A nanobody against a DUF1877 domain-containing protein from Lachnoanaerobaculum

The target is a DUF1877 domain-containing protein from Lachnoanaerobaculum, and the sequence used may be one domain of it. The binder is a nanobody, a single antibody domain that reaches its target through three loops: CDR1, CDR2 and CDR3. Nothing here was measured: the structures are computed models, and the effect of each mutation was inferred from how a structure prediction model rated the interface. Mutations were tried one set after another, always on the best design so far, called the current lead.

Target sequence: MGIIANYQYLSDKNLKEMKLFYNEAVDDIEDDKDGSDDIEIQLDMDKMWDALHFALTGVGKDDAIENNHLSEAVFGVNSIKSSGEYIAYTQKSKVKDIVLALEDFDIDKALENLSISRFKEANIYPNIWDYEEDADKIREELRTYFQRLRDFYKKILEVNGNVVIIIC
Starting nanobody: EVQLVESGGGLVQPGGSLRLSCAASGFSLRFASMSWVRQAPGKGLEWVSYIKALTGTTNYADSVKGRFTISRDNSKNTLYLQMNSLRAEDTASYYCAREKPGGTVPDVWGQGTLVTVSS

Structure prediction before any mutation:
Amino acid sequence: MGIIANYQYLSDKNLKEMKLFYNEAVDDIEDDKDGSDDIEIQLDMDKMWDALHFALTGVGKDDAIENNHLSEAVFGVNSIKSSGEYIAYTQKSKVKDIVLALEDFDIDKALENLSISRFKEANIYPNIWDYEEDADKIREELRTYFQRLRDFYKKILEVNGNVVIIIC
Amino acid sequence: EVQLVESGGGLVQPGGSLRLSCAASGFSLRFASMSWVRQAPGKGLEWVSYIKALTGTTNYADSVKGRFTISRDNSKNTLYLQMNSLRAEDTASYYCAREKPGGTVPDVWGQGTLVTVSS
């Protein structure tokens, strides 16, 4: 049993519905008839969300960086108060900057410099960072999830969508 | 006004199947964690099944695992419980319930639909 991150497309209508459900302020959300409820773009990041965030930013989940597009890619721009799980959203106006940051990021260089002991020292979830002989498998897994995250946001940008993130 | 309305109950023979529906209004079902709960005649409430907001992760009571399937159709804003291989002990009033936004405690219940499993 583990804590899994899931990322999903939201139309403007979906974003408004979500904000109303959570009693969040509904800003200038125009009726976007081009957004469609039948668009299904999603990403299951499994348990690797904290590790990828650390590879991208150098800090763990407790130190997520406000106004940092790499940190926002993992944790979203706007968090929602919830007692059970982490929920956040990113409106479509912010997606382009996240895509640019992910496209500019050199994941191969970051993974070459990866030290398993630094994950352990930073208490990175899921706290399995005990053996350097696992490093090559971890690097390959992180490369895969980076590519999936980047591709996810690129697809969102292509359809001019918003994003919801749930980590539970 | 937030409402849940169950339908699809009735009389069915042992081994039969029924599909219950729970029509939601006043909120989007996609963002809500939802449950089916049943009450046999003269008995207390028994949790049956759960579907988590957004991810759609499901859980079932052991007594129904493998026979019942919870699902939702976000386009129709409707929750379902497919009940197969029904047994006499499945006889109950079935309720759908919504968990409080951002919480884990039910805040809205339907009126219930009666399922009777009898020869």

Residues are numbered sequentially along each chain shown, not by an antibody scheme.

In the starting model, CDR1 lay over a helical part of the target. The binder's F31 sat among the target's L10, N14, E17, M18 and F21, while its F27 and A32 also touched F21 and its S28 touched E17. The side chain of the binder's R30 hydrogen-bonded to the target's Q8 and N14 and to the backbone of Y9. In CDR2, K52 formed a salt bridge with the target's E85 and touched C168, L54 lay against V164 and I166 while its backbone hydrogen-bonded to Q8, and T55 touched N6. In CDR3, R98 and P101 both met F21, and the backbone of G102 hydrogen-bonded to S83.

1. The first variant carried T55I, in CDR2. The binder's T55 had touched only the target's N6. The mutation brought a predicted gain, and I55 became part of the current lead. The new side chain reached the target's I4 and C168 as well as N6. A likely reason is that isoleucine, larger and more hydrophobic than threonine, suits a patch that includes I4.

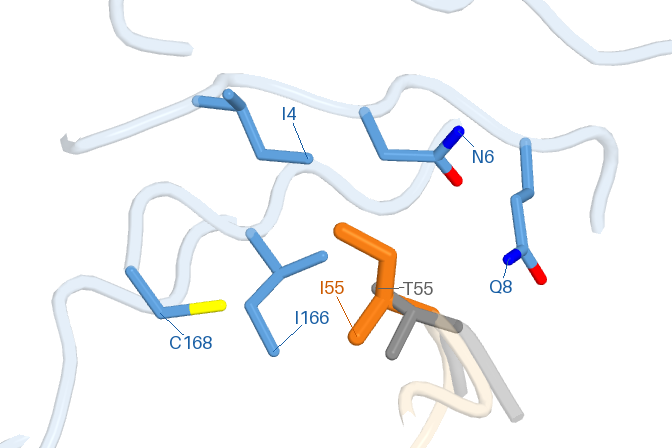
Close-up of T55I, with the old side chain in gray, the new one in orange and the target's I4, N6, Q8, I166 and C168 in blue. Only one of the repeated predictions is pictured each time, with dashes for its possible hydrogen bonds; the text counts only contacts that most of the models share.

2. The next variant combined A32D in CDR1 with G102S in CDR3. The binder's A32 had rested against the target's F21, and G102 had hydrogen-bonded to S83 through its backbone. Together the mutations were predicted to impair binding severely, so the lead was unchanged. The model gave no reliable placement for this variant, which leaves no new contacts to describe. Aspartate's negative charge is probably a poor match for the aromatic F21, but the pair was not separated and G102S may share the blame.

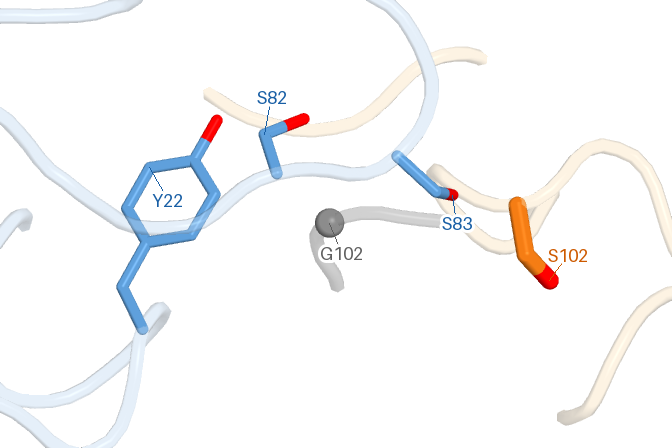
Close-up of G102S, with the variant laid onto the earlier design's pose and the target's Y22, S82 and S83 drawn.

3. This variant paired I55T, which restored the original CDR2 residue, with G103S in CDR3. In the current lead, I55 touched the target's I4, N6 and C168, while G103 only grazed S83. The result was a predicted loss, and I55 and G103 were kept. T55 again touched N6 alone, and S103 made the same slight contact with S83 as the glycine had. The loss of hydrophobic contact at position 55 is the likelier cause, though the paired mutation leaves some doubt.

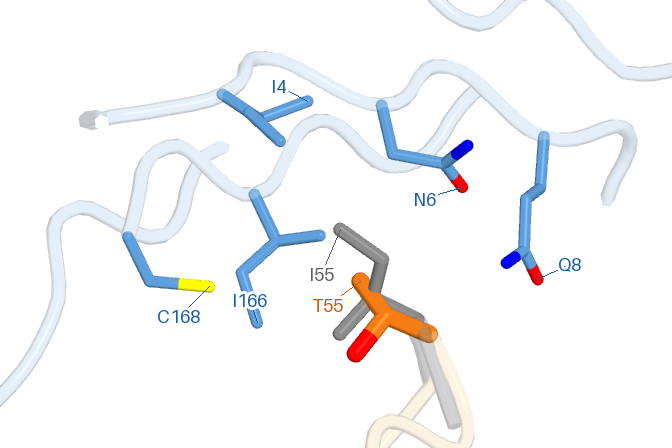
Close-up of I55T, with the target's I4, N6, Q8, I166 and C168 drawn.

4. Here A53L in CDR2 was joined with G103E in CDR3. Both old residues sat at the fringe of the interface: the binder's A53 was just within reach of the target's I166, and G103 of S83. A large predicted loss followed, and the lead stood. With no trustworthy pose, the new contacts are unknown. Both mutations put a much bigger side chain where a small one had been, and glutamate adds a charge; either change could be at fault.

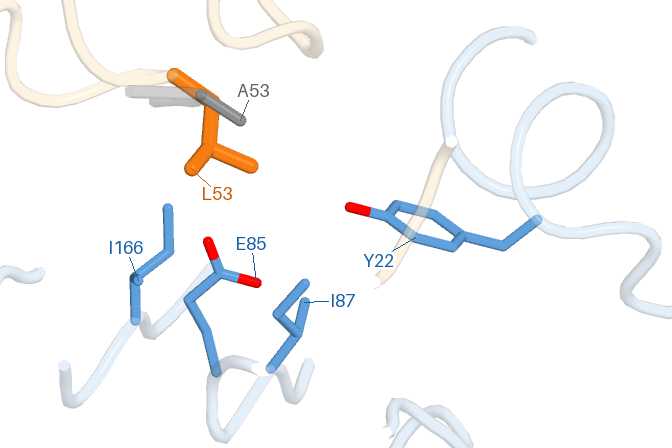
Close-up of A53L, with the target's Y22, E85, I87 and I166 drawn.

5. Two CDR1 mutations came together in this variant, S28Y and F31P. The binder's S28 had touched the target's E17, and F31 had sat among L10, N14, E17, M18 and F21. The pair is predicted to impair binding by a wide margin, and neither mutation was kept. The model could not settle on a way for the variant to dock. Proline lacks phenylalanine's aromatic ring and restricts the backbone, so F31P is a reasonable suspect, but S28Y cannot be cleared.

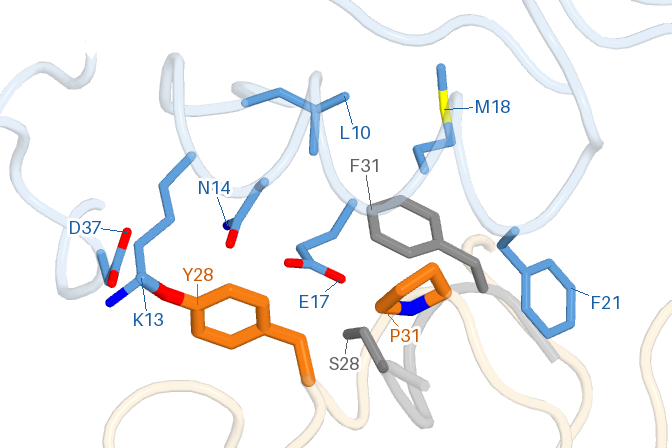
Close-up of F31P and S28Y, with the target's L10, K13, N14, E17, M18, F21 and D37 drawn.

6. This variant made two small changes, A53G in CDR2 and E99D in CDR3. The binder's A53 had only a marginal contact with the target's I166, and E99 had no steady contact with the target at all. The pair is predicted to improve binding, and both mutations joined the current lead. Yet the contacts hardly moved: G53 stayed at the edge of I166, and D99 still touched nothing steadily. The contacts therefore do not explain the gain, nor show which mutation produced it.

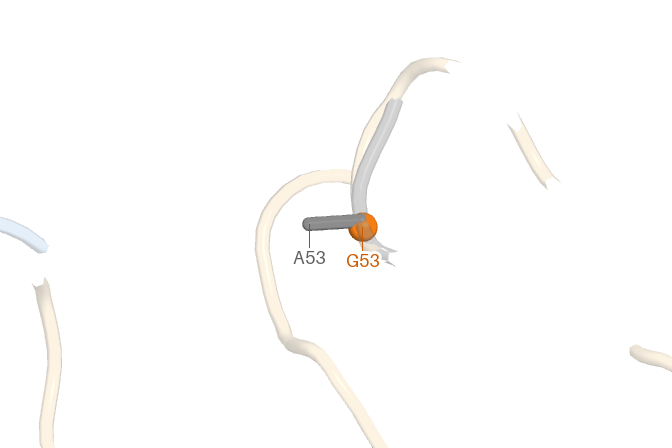
Close-up of A53G, where no target residue is close enough to be drawn.

7. K52F was tested alone. In the current lead, the binder's K52 in CDR2 held a salt bridge with the target's E85 and touched C168. The swap led to a large predicted loss, and K52 stayed. F52 still touched both E85 and C168, but R30, over in CDR1, lost its hydrogen bonds to Q8, N14 and the backbone of Y9. Phenylalanine has no charge with which to answer E85, which probably accounts for at least part of the damage.

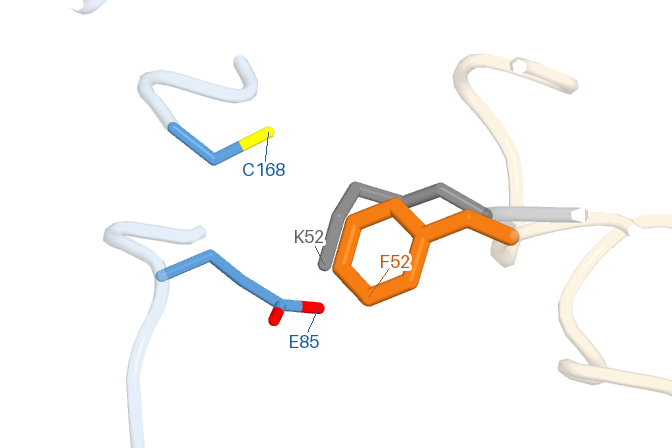
Close-up of K52F, with the target's E85 and C168 drawn.

8. Neighboring CDR3 residues changed in this variant, through G102L and G103S. The backbone of the binder's G102 had hydrogen-bonded to the target's S82 and S83, while G103 only brushed S83. The outcome was a predicted gain, and both mutations were carried forward. The hydrogen bonds at position 102 were gone; L102 lay against Y22 instead, S103 had no steady contact, and R98 drew back from F21. Hydrophobic contact between leucine and the aromatic Y22 may have more than repaid the lost hydrogen bonds, although G103S was never tested apart from it in this setting.

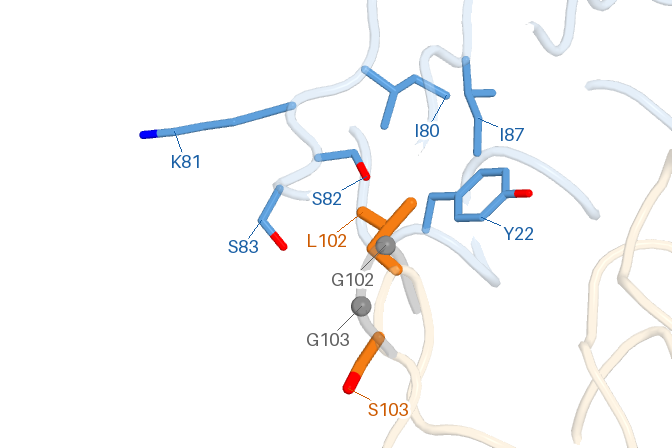
Close-up of G102L and G103S, with the target's Y22, I80, K81, S82, S83 and I87 drawn.

9. F31I in CDR1 was combined with K52V in CDR2. The binder's F31 now touched the target's L10, E17, M18 and F21, and K52 kept its salt bridge with E85 and its contact with C168. Predicted binding fell sharply, and the lead was retained. No dependable pose came out of the model. Valine cannot form the salt bridge with E85, a likely contributor, but the share owed to F31I is unknown.

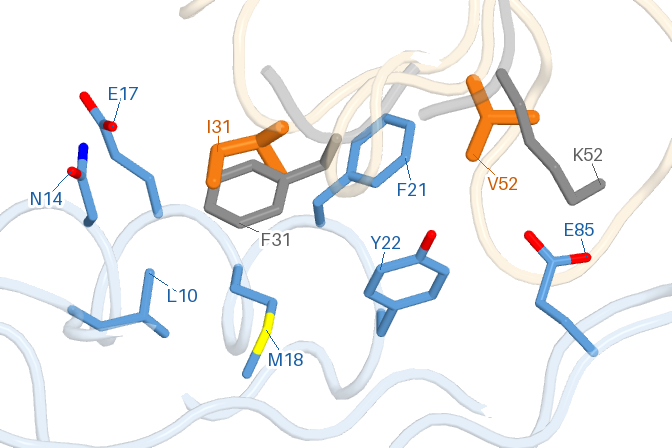
Close-up of F31I and K52V, with the target's L10, N14, E17, M18, F21, Y22 and E85 drawn.

10. R30I was a single mutation in CDR1. The side chain of the binder's R30 had hydrogen-bonded to the target's Q8 and N14 and to the backbone of Y9. Replacing it is predicted to impair binding badly, so R30 remained. The model offered no convincing placement. Isoleucine's side chain can make no hydrogen bonds, which is probably why it could not stand in for arginine here.

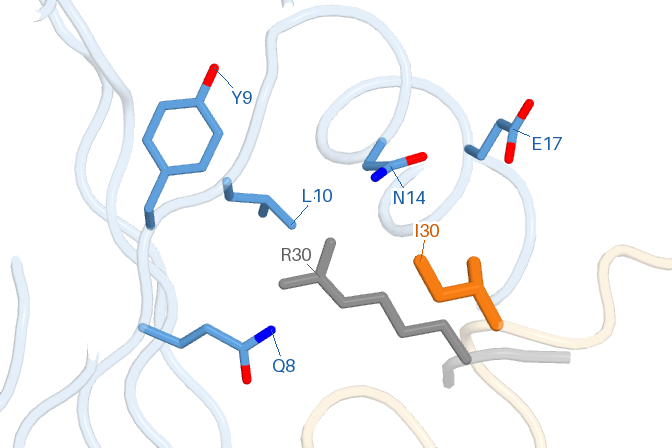
Close-up of R30I, with the target's Q8, Y9, L10, N14 and E17 drawn.

11. S28P, also in CDR1, was tried alone. The binder's S28 had touched the target's E17. This time the prediction was essentially level with the current lead, and serine was kept. P28 touched F21 in place of E17. One modest contact seems to have been exchanged for another, which fits the lack of any clear change.

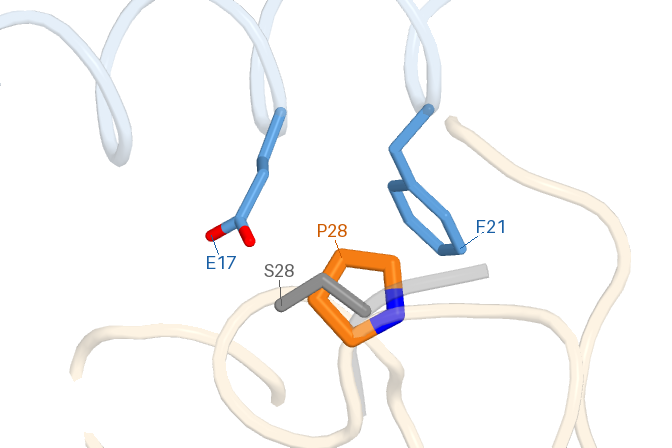
Close-up of S28P, with the target's E17 and F21 drawn.

12. R98Q changed one residue at the base of CDR3. In the current lead, the binder's R98 made only a slight contact with the target's F21. Even so, the mutation caused a large predicted loss, and the arginine stayed. Q98 made the same slight contact, but F27 lost its touch on F21, K52 its touch on C168 and L102 its touch on Y22. The direct contact cannot explain the result; the scattered losses suggest an indirect effect.

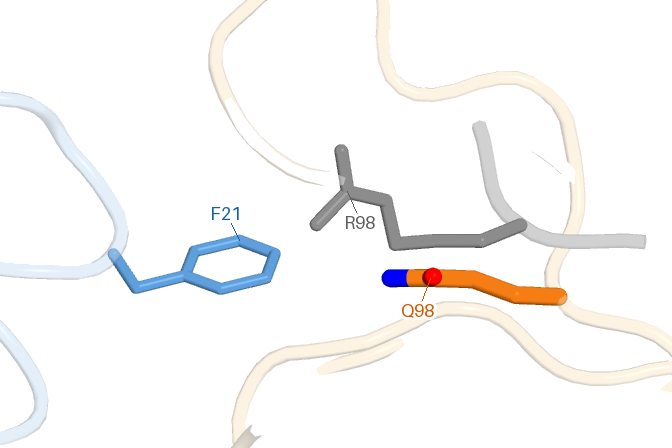
Close-up of R98Q, with the target's F21 drawn.

13. This variant joined R30H in CDR1 with L54I in CDR2. The binder's R30 had its hydrogen bonds to the target's Q8, N14 and the backbone of Y9; L54 lay against V164 and I166, with its backbone hydrogen-bonded to Q8. Together they gave a predicted loss, and neither was adopted. H30 kept only the hydrogen bond to Q8, whereas I54 held all the old contacts and added I87. The hydrogen bonds missing at position 30 are the more likely cause, though the two were not tested separately.

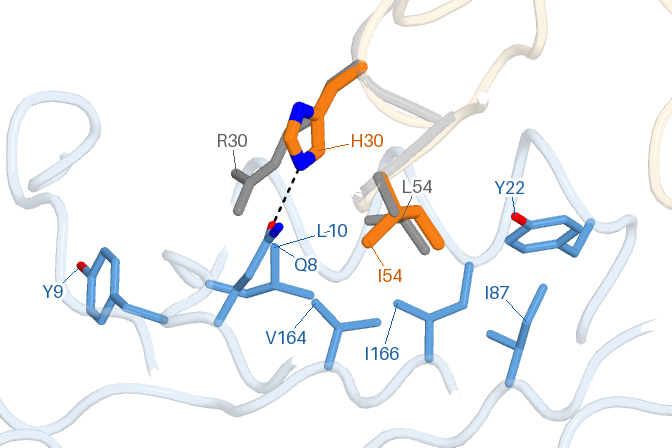
Close-up of L54I and R30H, with the target's Q8, Y9, L10, Y22, I87, V164 and I166 drawn.

14. F27Y in CDR1 and L54F in CDR2 were introduced together. The binder's F27 had rested on the target's F21, and L54 had touched V164 and I166 while its backbone hydrogen-bonded to Q8. The variant suffered a large predicted loss and was set aside. Its docking could not be modelled with any certainty. The bulkier phenylalanine may not fit where leucine did, but F27Y could equally be responsible.

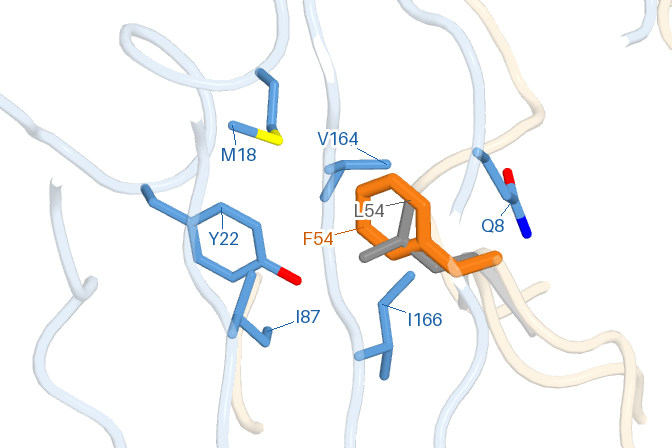
Close-up of L54F, with the target's Q8, M18, Y22, I87, V164 and I166 drawn.

15. The next pair was R30V in CDR1 and I55S in CDR2. The binder's R30 had the same three hydrogen-bonding partners as before, and I55 now touched the target's I4, N6, I166 and C168. Binding is predicted to be far weaker, and the lead held. Again the model found no believable pose. Valine cannot replace arginine's hydrogen bonds, and the small, polar serine gives up hydrophobic surface, so both may have contributed.

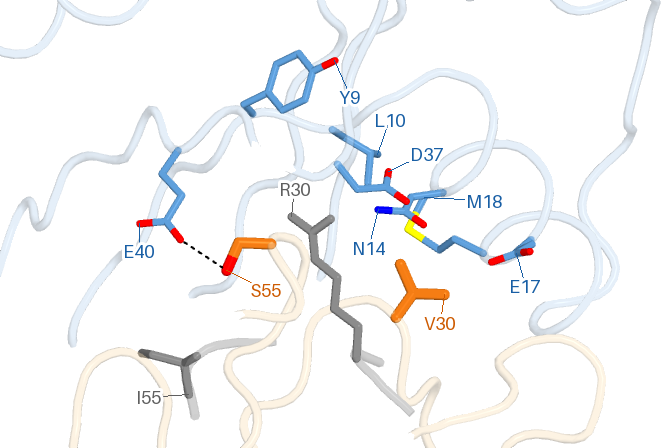
Close-up of R30V and I55S, with the target's Y9, L10, N14, E17, M18, D37 and E40 drawn.

16. Two adjacent CDR1 residues changed here, through R30W and F31M. The binder's R30 had hydrogen-bonded to the target's Q8, N14 and the backbone of Y9, and F31 had touched L10, E17, M18 and F21. The prediction dropped steeply, and both original residues were kept. Where the variant would sit remained unresolved. Tryptophan lacks arginine's positive charge and methionine lacks an aromatic ring, but their separate effects cannot be told apart.

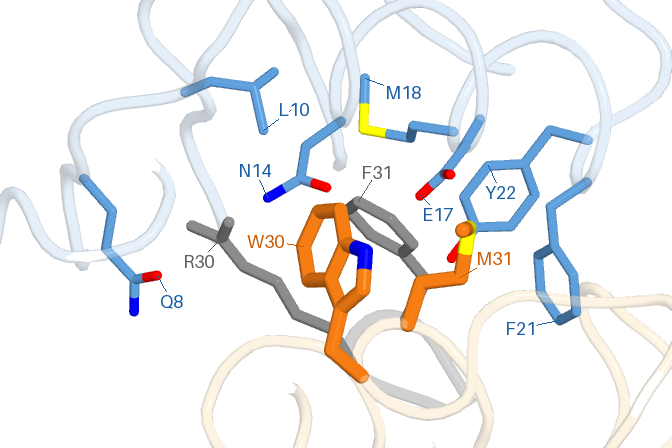
Close-up of F31M and R30W, with the target's Q8, L10, N14, E17, M18, F21 and Y22 drawn.

The overall best was therefore the lead set by the eighth variant, carrying A53G, T55I, E99D, G102L and G103S. It showed a large predicted gain over the starting design, with a confidently modelled interface.

Final nanobody: EVQLVESGGGLVQPGGSLRLSCAASGFSLRFASMSWVRQAPGKGLEWVSYIKGLIGTTNYADSVKGRFTISRDNSKNTLYLQMNSLRAEDTASYYCARDKPLSTVPDVWGQGTLVTVSS

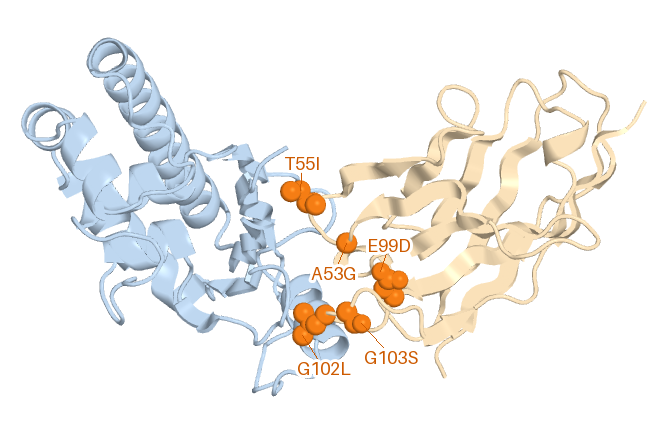
The whole final complex, with the target in pale blue, the binder in pale orange and the side chains that differ from the start as orange spheres.

What does this target want from a binder? The predictions favor a long, positively charged, hydrogen-bonding side chain at position 30, facing the target's Q8, Y9 and N14. Arginine outperformed isoleucine on its own, and histidine, valine and tryptophan in pairs. They also favor lysine at 52, opposite E85: phenylalanine failed alone, and valine failed alongside F31I.

Between these charged anchors, the target offers hydrophobic ground. Isoleucine is favored at 55, near I4, I166 and C168; T55I gained by itself, and the returns to smaller, polar residues lost, though in company. Leucine at 102, against Y22, came with a gain, shared with G103S. Phenylalanine at 31 looks valuable beside L10, M18 and F21, since proline, isoleucine and methionine all accompanied large losses, but never alone. The same caution covers F27, A32 and L54, whose replacements were tested only in pairs.

Arginine at 98 is worth keeping even though its direct contact is slight. Position 28 seems more forgiving, as proline matched serine. At 53, glycine came with a gain and leucine with a loss, each paired with another mutation, which hints that small is better. Above all, the predictions advise against giving up the charge at 30 or 52, or trading the hydrophobic side chain at 55 for a small polar one.